# Editing a minibinder against a Streptomyces MarR-family regulator

The surface covered by the binder was mostly helical and rich in polar and charged side chains, with a tyrosine and a few aliphatic loop residues among them. It belonged to a MarR-family DNA-binding transcriptional regulator from Streptomyces.

Target sequence: MASKSSGGRVDLPGFFADLVRCETRLYNALNDRLRERHGIVTSQFEFLSFLRDHPGSRVADLAAEFAIGIGATSKGIDRLEKQAWVIRRTNPSDRRSSLLDLTDDGLRLVVAAEATFTETLAELTAGALAGPAGLAAAQVLSELRSVLERHQIGLPTG

Starting minibinder, 64 residues: MKFEDVDDFYEFLRDAAEEAGKSYDELKEFVLSLYSEEELDDMSDREFRHLYVKVIDDNGLPLR

Predicted complex (target, then binder):
Amino acid sequence: MASKSSGGRVDLPGFFADLVRCETRLYNALNDRLRERHGIVTSQFEFLSFLRDHPGSRVADLAAEFAIGIGATSKGIDRLEKQAWVIRRTNPSDRRSSLLDLTDDGLRLVVAAEATFTETLAELTAGALAGPAGLAAAQVLSELRSVLERHQIGLPTG
Amino acid sequence: MKFEDVDDFYEFLRDAAEEAGKSYDELKEFVLSLYSEEELDDMSDREFRHLYVKVIDDNGLPLR
């Protein structure tokens, strides 16, 4: 009698628990390293990185990207503006919302921090993401993210 | 869990300390060793979630 070695179903509660715990631990490890080397936290790196890729974005664009509340996002931007890494500009199409851009200092910071971020992730994930299994996992996560975002699932409602 | 503000965050820490028989004051001191009061006032729910787990892990408390 040959044992069956294929066709198993994913343990969905286990998959979800692993996703959450991996994200939390990676986030905190990145936070520690970014604070140590650049004096910023992970959320600040994420905002700076997003603005580097999407100049002229609004606070609402960041809030949607990271699924956080508008108020908390605006406070995070205020901190970056205090540090002279981000600047708010008048929006000629909507005077109630500002356009956000990196300053020269903000750009230099995100470029330097990106090297730390990438190096740290490579160190933490190299064993688990090696080979075809790692590529498949990355693809599944990318597809899941696309579905969730297309249907606007998980955005803050309050 | 969802954190509306820093007061909610401290309440969750107080509850966790109480359940584990640990010192809430020591957990609060640990938090303040990492972040100023102004930084904590500006945190999102997402940032509080990550900070909560770090505080629990680094101080040997069981996760909820």
């Amino acid at each position: 009698m040959a044992s069956k070695s294929s066709g198993g179903r994913v343990d969905l509660p286990g998959f979800f628990a692993d996703l959450v715990r991996c994200e939390t631990r990676l986030y905190n490890a990145l936070n520690d390293r970014l604070r140590e080397r650049h004096g910023i936290v992970t959320s600040q790196f994420e905002f700076l990185s997003f603005l580097r890729d999407h100049p002229g974005s609004r606070v609402a664009d960041l809030a949607a990207e990271f699924a956080i509340g508008i108020g908390a996002t605006s406070k995070g931007i205020d901190r970056l503006e205090k540090q002279a890494w981000v600047i708010r500009r008048t929006n000629p199409s909507d005077r109630r919302s500002s356009l956000l851009d990196l300053t020269d200092d903000g750009l230099r910071l995100v470029v330097a921090a990106e090297a730390t971020f990438t190096e740290t992730l490579a160190e933490l994930t190299a064993g688990a993401l090696a080979g075809p299994a790692g590529l498949a996992a990355a693809q599944v996560l990318s597809e899941l993210r696309s579905v969730l975002e297309r249907h606007q699932i998980g955005l803050p409602t309050g | 869990m969802k954190f509306e503000d820093v007061d909610d965050f401290y309440e969750f820490l107080r509850d966790a300390a109480e359940e584990a028989g640990k010192s809430y004051d020591e957990l609060k001191e640990f938090v303040l060793s990492l972040y100023s009061e102004e930084e904590l006032d500006d945190m999102s729910d997402r940032e509080f979630r990550h900070l909560y787990v770090k505080v629990i892990d680094d101080n040997g408390l069981p996760l909820r």

The binder's fourth helix lay across target Glu23, Thr24, Tyr27 and their neighbours. The end of its second helix and the following loop met target Asn31, Arg35 and Val41, while its third helix faced target Lys75 and Arg79.

All structures and outcomes here were computed, and no affinity was measured. Each variant was built on, and compared with, the best design so far, called the baseline.

## Y35E

Predicted affinity fell sharply with Y35E. In the loop after helix 2, binder Tyr35 had hydrogen-bonded to target Asn31 and rested against target Val41. The glutamate variant could not be placed reliably, perhaps because a carboxylate was a poor substitute for a ring beside valine.

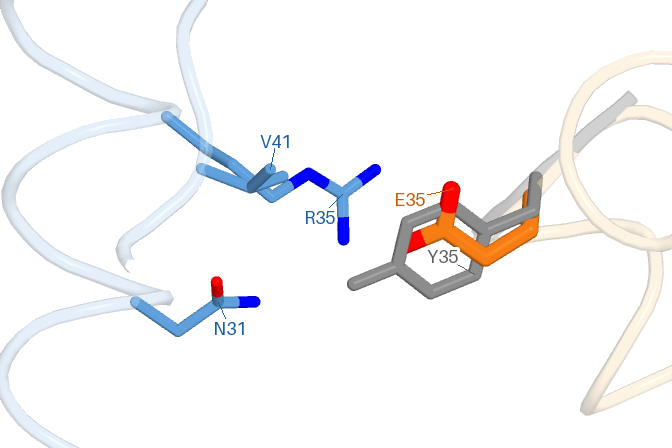
Y35E is laid onto the baseline pose near target Asn31, Arg35 and Val41, with the old side chain gray, the new one orange and target residues blue. Throughout, dashed lines are the polar contacts of just the one model drawn; some don't hold up in repeat predictions, and the text doesn't count them.

## H50Y

H50Y, in helix 4, lowered predicted affinity. Binder His50 had nestled among target Glu23, Thr24 and Tyr27, with a hydrogen bond to Glu23 and a backbone hydrogen bond to target Asn28. Tyrosine gave no dependable pose, and its longer side chain may not have suited that geometry.

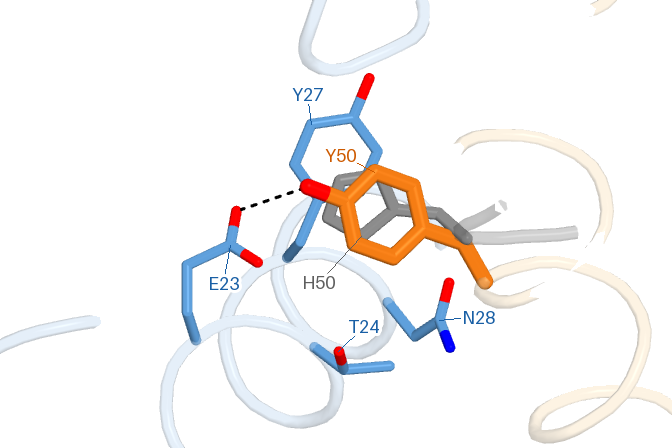
H50Y is shown with target Glu23, Thr24, Tyr27 and Asn28.

## D42L

With D42L in helix 3, predicted affinity fell. Binder Asp42 had touched target Lys75 and Arg79, whereas leucine reached only Arg79. Elsewhere, binder Tyr35 gained contact with target Arg35, and binder Arg46 lost target Ile68. Removing an acid beside basic residues was a plausible cost.

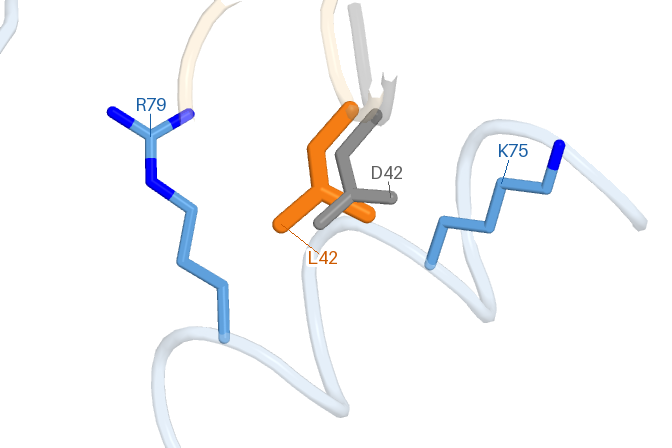
D42L is shown beside target Lys75 and Arg79.

## L34V

L34V brought predicted affinity down. At the end of helix 2, binder Leu34 had leaned on target Arg35 and formed a backbone hydrogen bond with it. The variant's placement was uncertain. Valine, shorter and less comfortable in a helix, may have disturbed both packing and backbone.

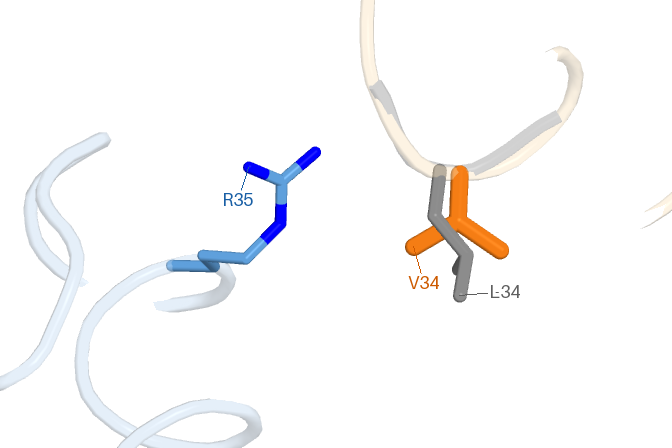
L34V is shown next to target Arg35.

## D57E

Predicted affinity fell when D57E lengthened an acid in helix 4. Either side chain formed a salt bridge with target Arg25, but in the variant binder Tyr35 left target Val41 and binder Arg46 left target Tyr27. Accommodating the extra methylene may have shifted the binder.

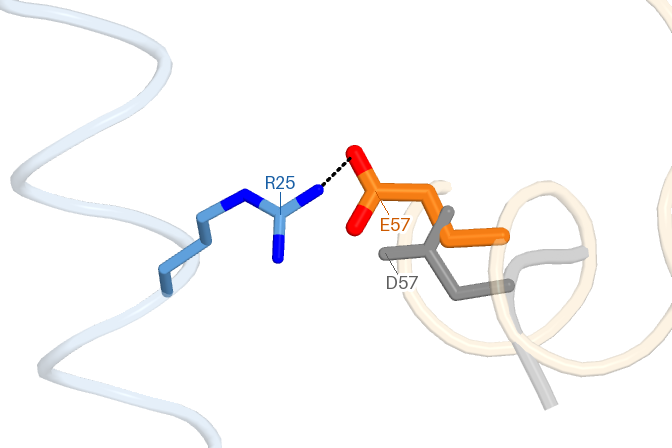
D57E is shown with target Arg25.

## L63E

Predicted affinity rose with L63E, in the binder's C-terminal loop. Leucine had made no consistent contact, while glutamate formed a salt bridge with target Arg25, probably benefiting from the complementary charge. Binder Tyr35 also gained a hydrogen bond and packing with target Arg35. This variant became the baseline.

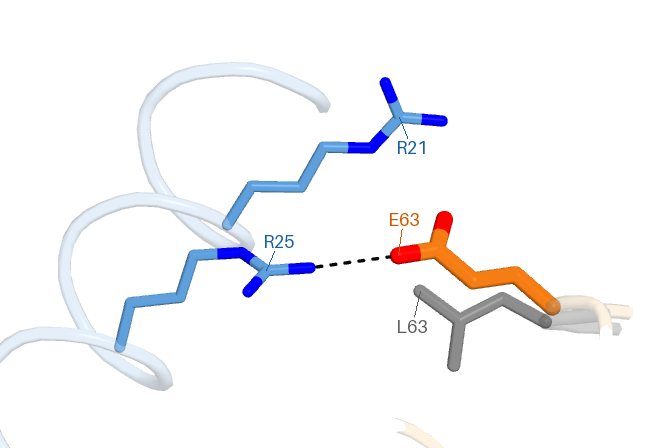
L63E is shown with target Arg21 and Arg25.

## D41V

D41V caused a steep fall in predicted affinity. Binder Asp41, in helix 3, had only grazed target Lys75, yet the variant had no reliable binding mode. So slight a contact did not explain the loss, though valine's low helix propensity may have contributed.

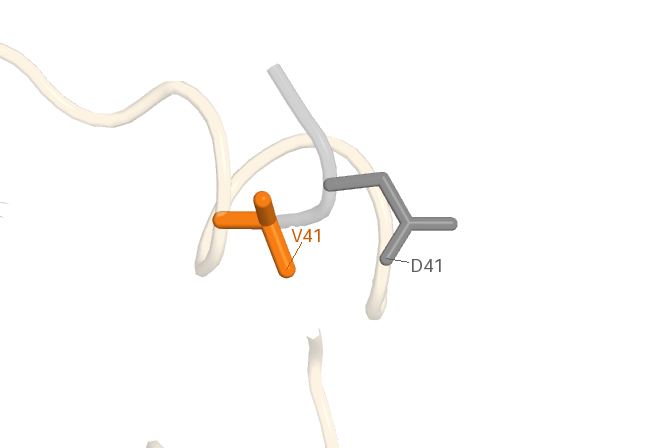
D41V is laid onto the baseline pose, with no target residue near enough to draw.

## E38I+R46G

Together, E38I+R46G lowered predicted affinity greatly. Binder Glu38, in helix 3, had made a backbone hydrogen bond to target Arg79 and a salt bridge with target Lys82. Binder Arg46, in helix 4, had paired with target Glu23 and Glu46 while lying against target Tyr27 and Ile68. No convincing complex remained. Losing the arginine looked costly, but the edits were not tested separately.

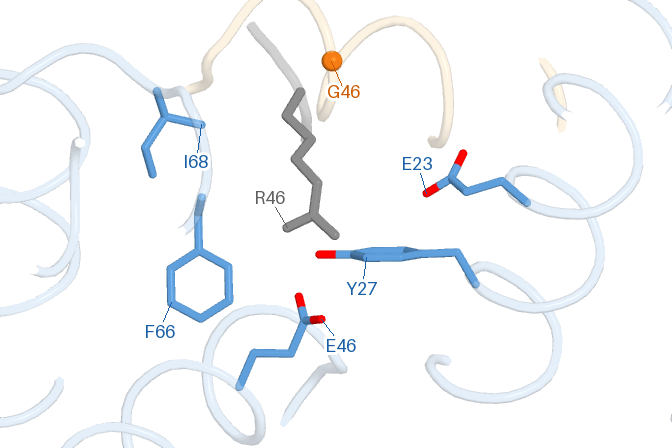
R46G is shown with target Glu23, Tyr27, Glu46, Phe66 and Ile68.

## R46F+K54N

For R46F+K54N, both in helix 4, predicted affinity fell far below the baseline. Phenylalanine could not reproduce the salt bridges of binder Arg46, nor asparagine the one between binder Lys54 and target Asp32. The pose became uncertain, plausibly through lost charge pairing at either or both sites.

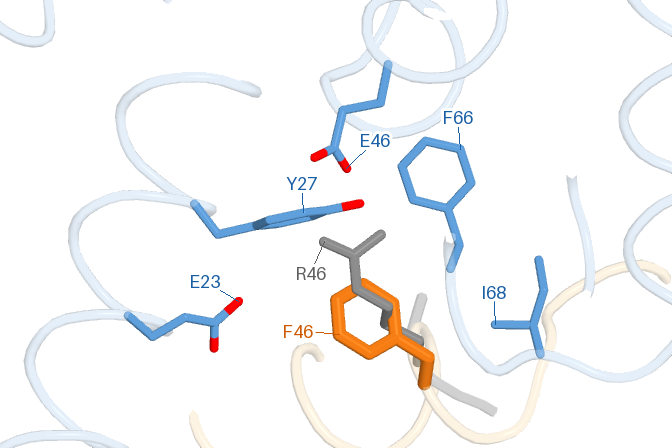
R46F is shown among target Glu23, Tyr27, Glu46, Phe66 and Ile68.

## H50V

H50V sent predicted affinity sharply down. Valine offered neither the ring that binder His50 had set against target Thr24 and Tyr27 nor a side-chain donor for target Glu23, and no trustworthy pose emerged. Taken with H50Y, this suggested a site sensitive to both shape and hydrogen bonding.

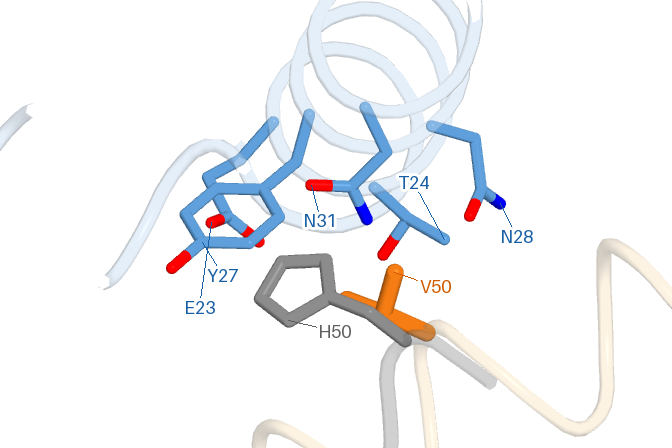
H50V is shown with target Glu23, Thr24, Tyr27, Asn28 and Asn31.

## E39R

A large fall in predicted affinity followed E39R in helix 3. Binder Glu39 had rested against target Arg79. Arginine kept that contact but brought like charges together, a likely source of repulsion. Target Arg35 also lost its backbone hydrogen bond with binder Leu34 and its packing with binder Tyr35.

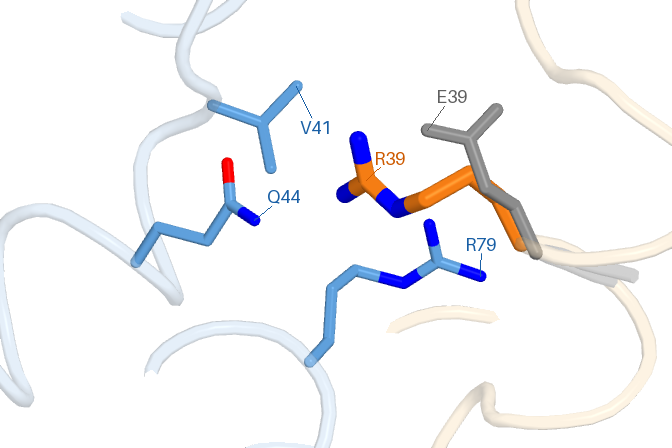
E39R is shown near target Val41, Gln44 and Arg79.

## D42T

D42T reduced predicted affinity. In this baseline, binder Asp42 touched target Lys75 and formed a salt bridge with target Arg79. Threonine contacted both, but offered Arg79 a hydrogen bond in place of the ion pair, and binder Tyr35 lost its packing against target Arg35. As with leucine, the missing charge seemed to matter.

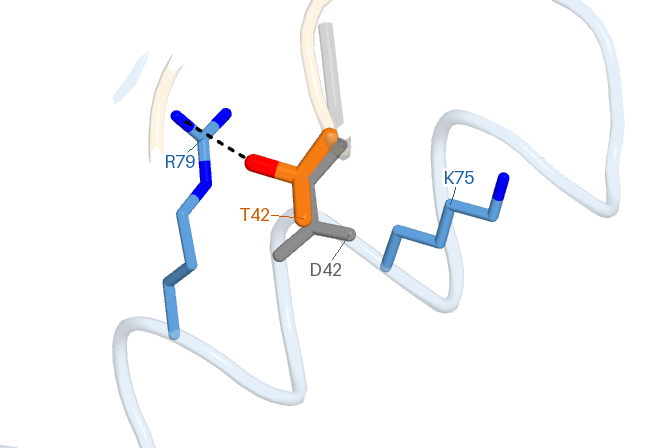
D42T is shown beside target Lys75 and Arg79.

## E38D+V53H

With E38D+V53H, predicted affinity rose. Binder Asp38 merely brushed target Arg79, giving up glutamate's backbone hydrogen bond there and its salt bridge with target Lys82. In helix 4, binder His53 sat against target Thr24, as valine had.

Packing against target Arg35 passed from binder Tyr35 to Leu34, and binder Arg46 lost its bridge to target Glu23 and its contact with target Tyr27. These contacts did not readily explain the gain, and neither edit could be credited alone. Both entered the baseline alongside L63E.

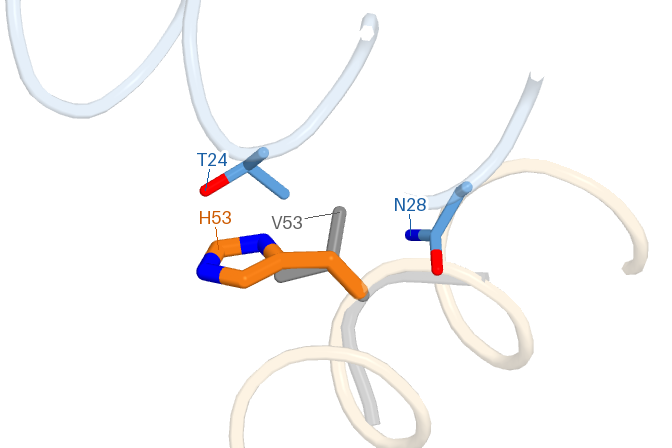
V53H is shown with target Thr24 and Asn28.

## Y35N

Predicted affinity dropped steeply with Y35N. Binder Tyr35 had hydrogen-bonded to target Asn31 and Arg35 and touched target Val41, whereas asparagine scarcely reached Arg35. Binder Leu34 lost its hold on that arginine too, and binder Arg46 traded target Ile68 for Tyr27. As with glutamate, polarity without the ring's reach appeared insufficient.

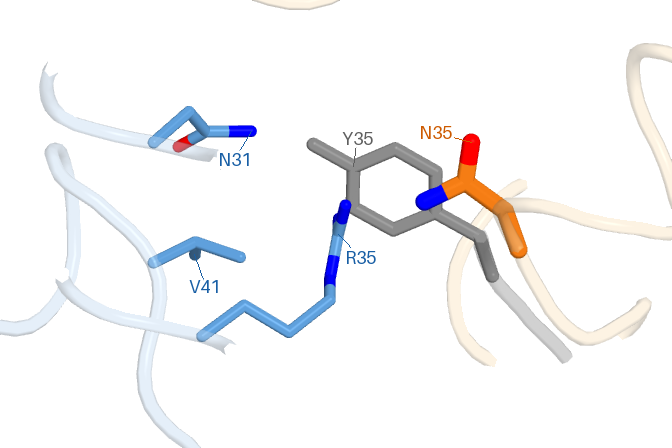
Y35N is shown near target Asn31, Arg35 and Val41.

## E47P

E47P produced a large fall in predicted affinity. Binder Glu47 had lain against target Ser43 and hydrogen-bonded to it. Proline removed the carboxylate and may have distorted helix 4, and the binder could no longer be positioned with confidence.

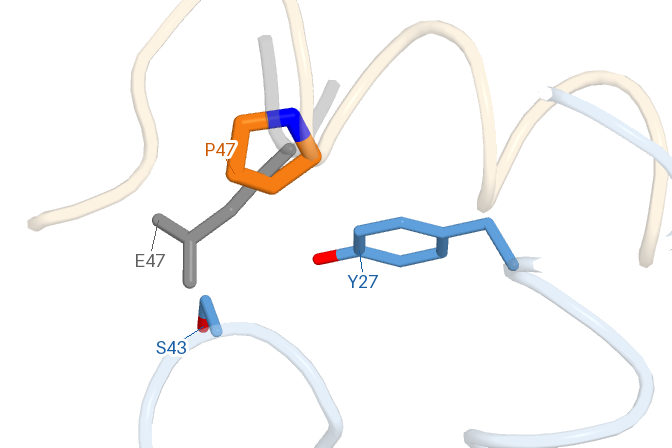
E47P is shown with target Tyr27 and Ser43.

## E39W

E39W raised predicted affinity. Where binder Glu39 had met only target Arg79, tryptophan spread across target Val41, Gln44 and Arg79. Binder Arg46 regained target Tyr27, while binder Tyr35 lost its hydrogen bonds to target Asn31 and Arg35 and its contact with Val41. The broad indole, suited to lying against both valine and arginine, apparently more than compensated. The edit joined the baseline.

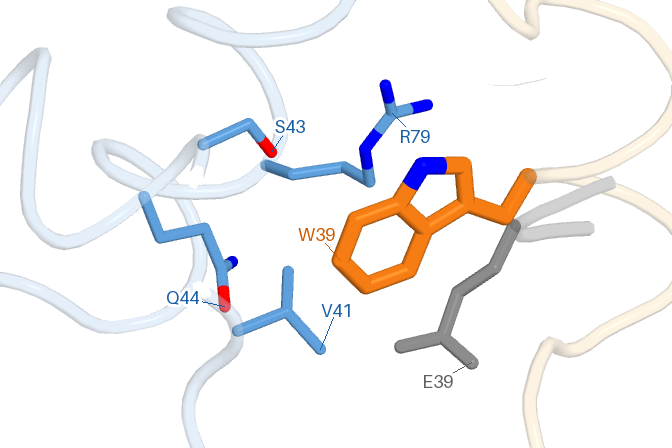
E39W is shown with target Val41, Ser43, Gln44 and Arg79.

## L34N+S44R

Predicted affinity fell heavily for L34N+S44R. Binder Leu34 had held target Arg35, while binder Ser44, in the loop before helix 4, had only skimmed target Ile68 and Ala72. The variant lacked a credible pose. Lost leucine packing or crowding by the new arginine could each have been responsible.

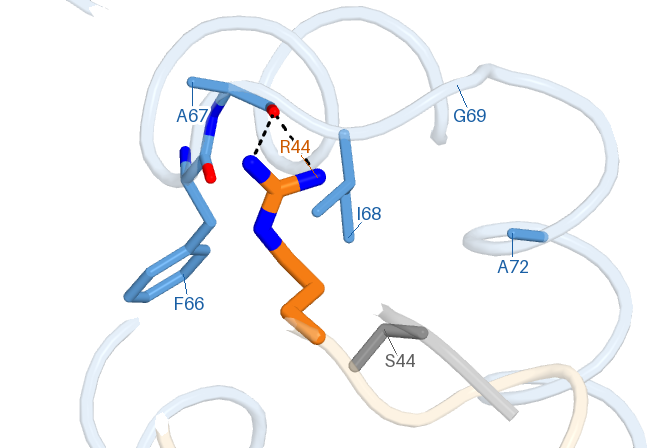
S44R is shown near target Phe66, Ala67, Ile68, Gly69 and Ala72.

## E47R

Reversing a charge with E47R cut predicted affinity sharply. Binder Glu47 had hydrogen-bonded to target Ser43, and with arginine no reliable arrangement was found. Since arginine is comfortable in helices, this result and E47P together suggested a need for the carboxylate itself.

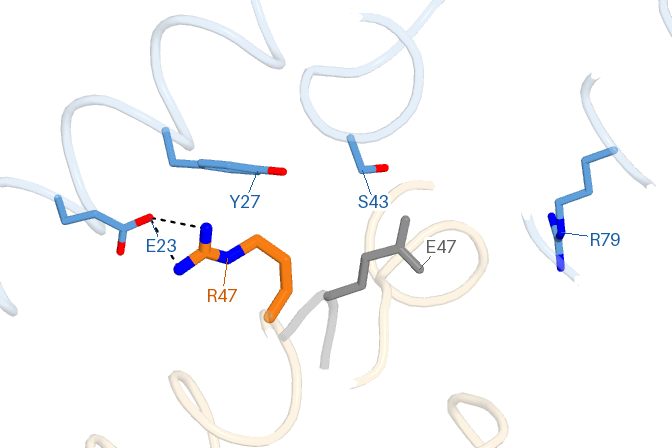
E47R is shown with target Glu23, Tyr27, Ser43 and Arg79.

## E38D+E39W+V53H+L63E

The best design carried E38D+E39W+V53H+L63E. Its predicted affinity was far above that of the start, and its interface was modelled with confidence.

Final sequence: MKFEDVDDFYEFLRDAAEEAGKSYDELKEFVLSLYSEDWLDDMSDREFRHLYHKVIDDNGLPER

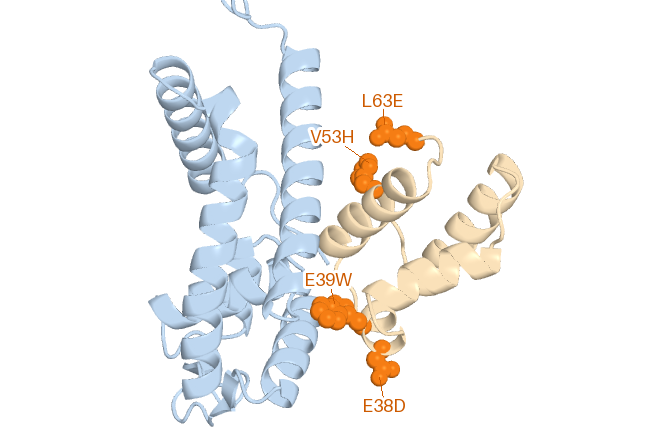
The final complex is shown with the target pale blue, the binder pale orange and the side chains that differ from the start as orange spheres.

## What the predictions favored

The predictions favored a binder whose fourth helix matched the target's charges. In the final model, binder Arg46, Arg49, Lys54 and Asp57 paired with target Glu46, Glu23, Asp32 and Arg25, respectively. Binder His50 fitted among target Glu23, Thr24 and Tyr27, binder His53 covered Thr24, and binder Glu47 hydrogen-bonded to target Ser43. Glutamate was also favored at binder position 63, although its bridge to target Arg25 was not among the final contacts.

Beside that helix, the preferred binder residues were leucine at 34 against target Arg35, tryptophan at 39 over target Val41, Gln44 and Arg79, and aspartate at 42 near target Lys75 and Arg79. Tyrosine at binder position 35 outperformed smaller polar residues, though it was tested only before Trp39 took over the contact with Val41.

The predictions disfavored a positive charge at binder position 39, neutral replacements at 42, a longer acid at 57, valine at 34 or 41, and every substitution tried at 47 and 50. Variants that replaced binder Arg46 also fared badly, always in company with another edit.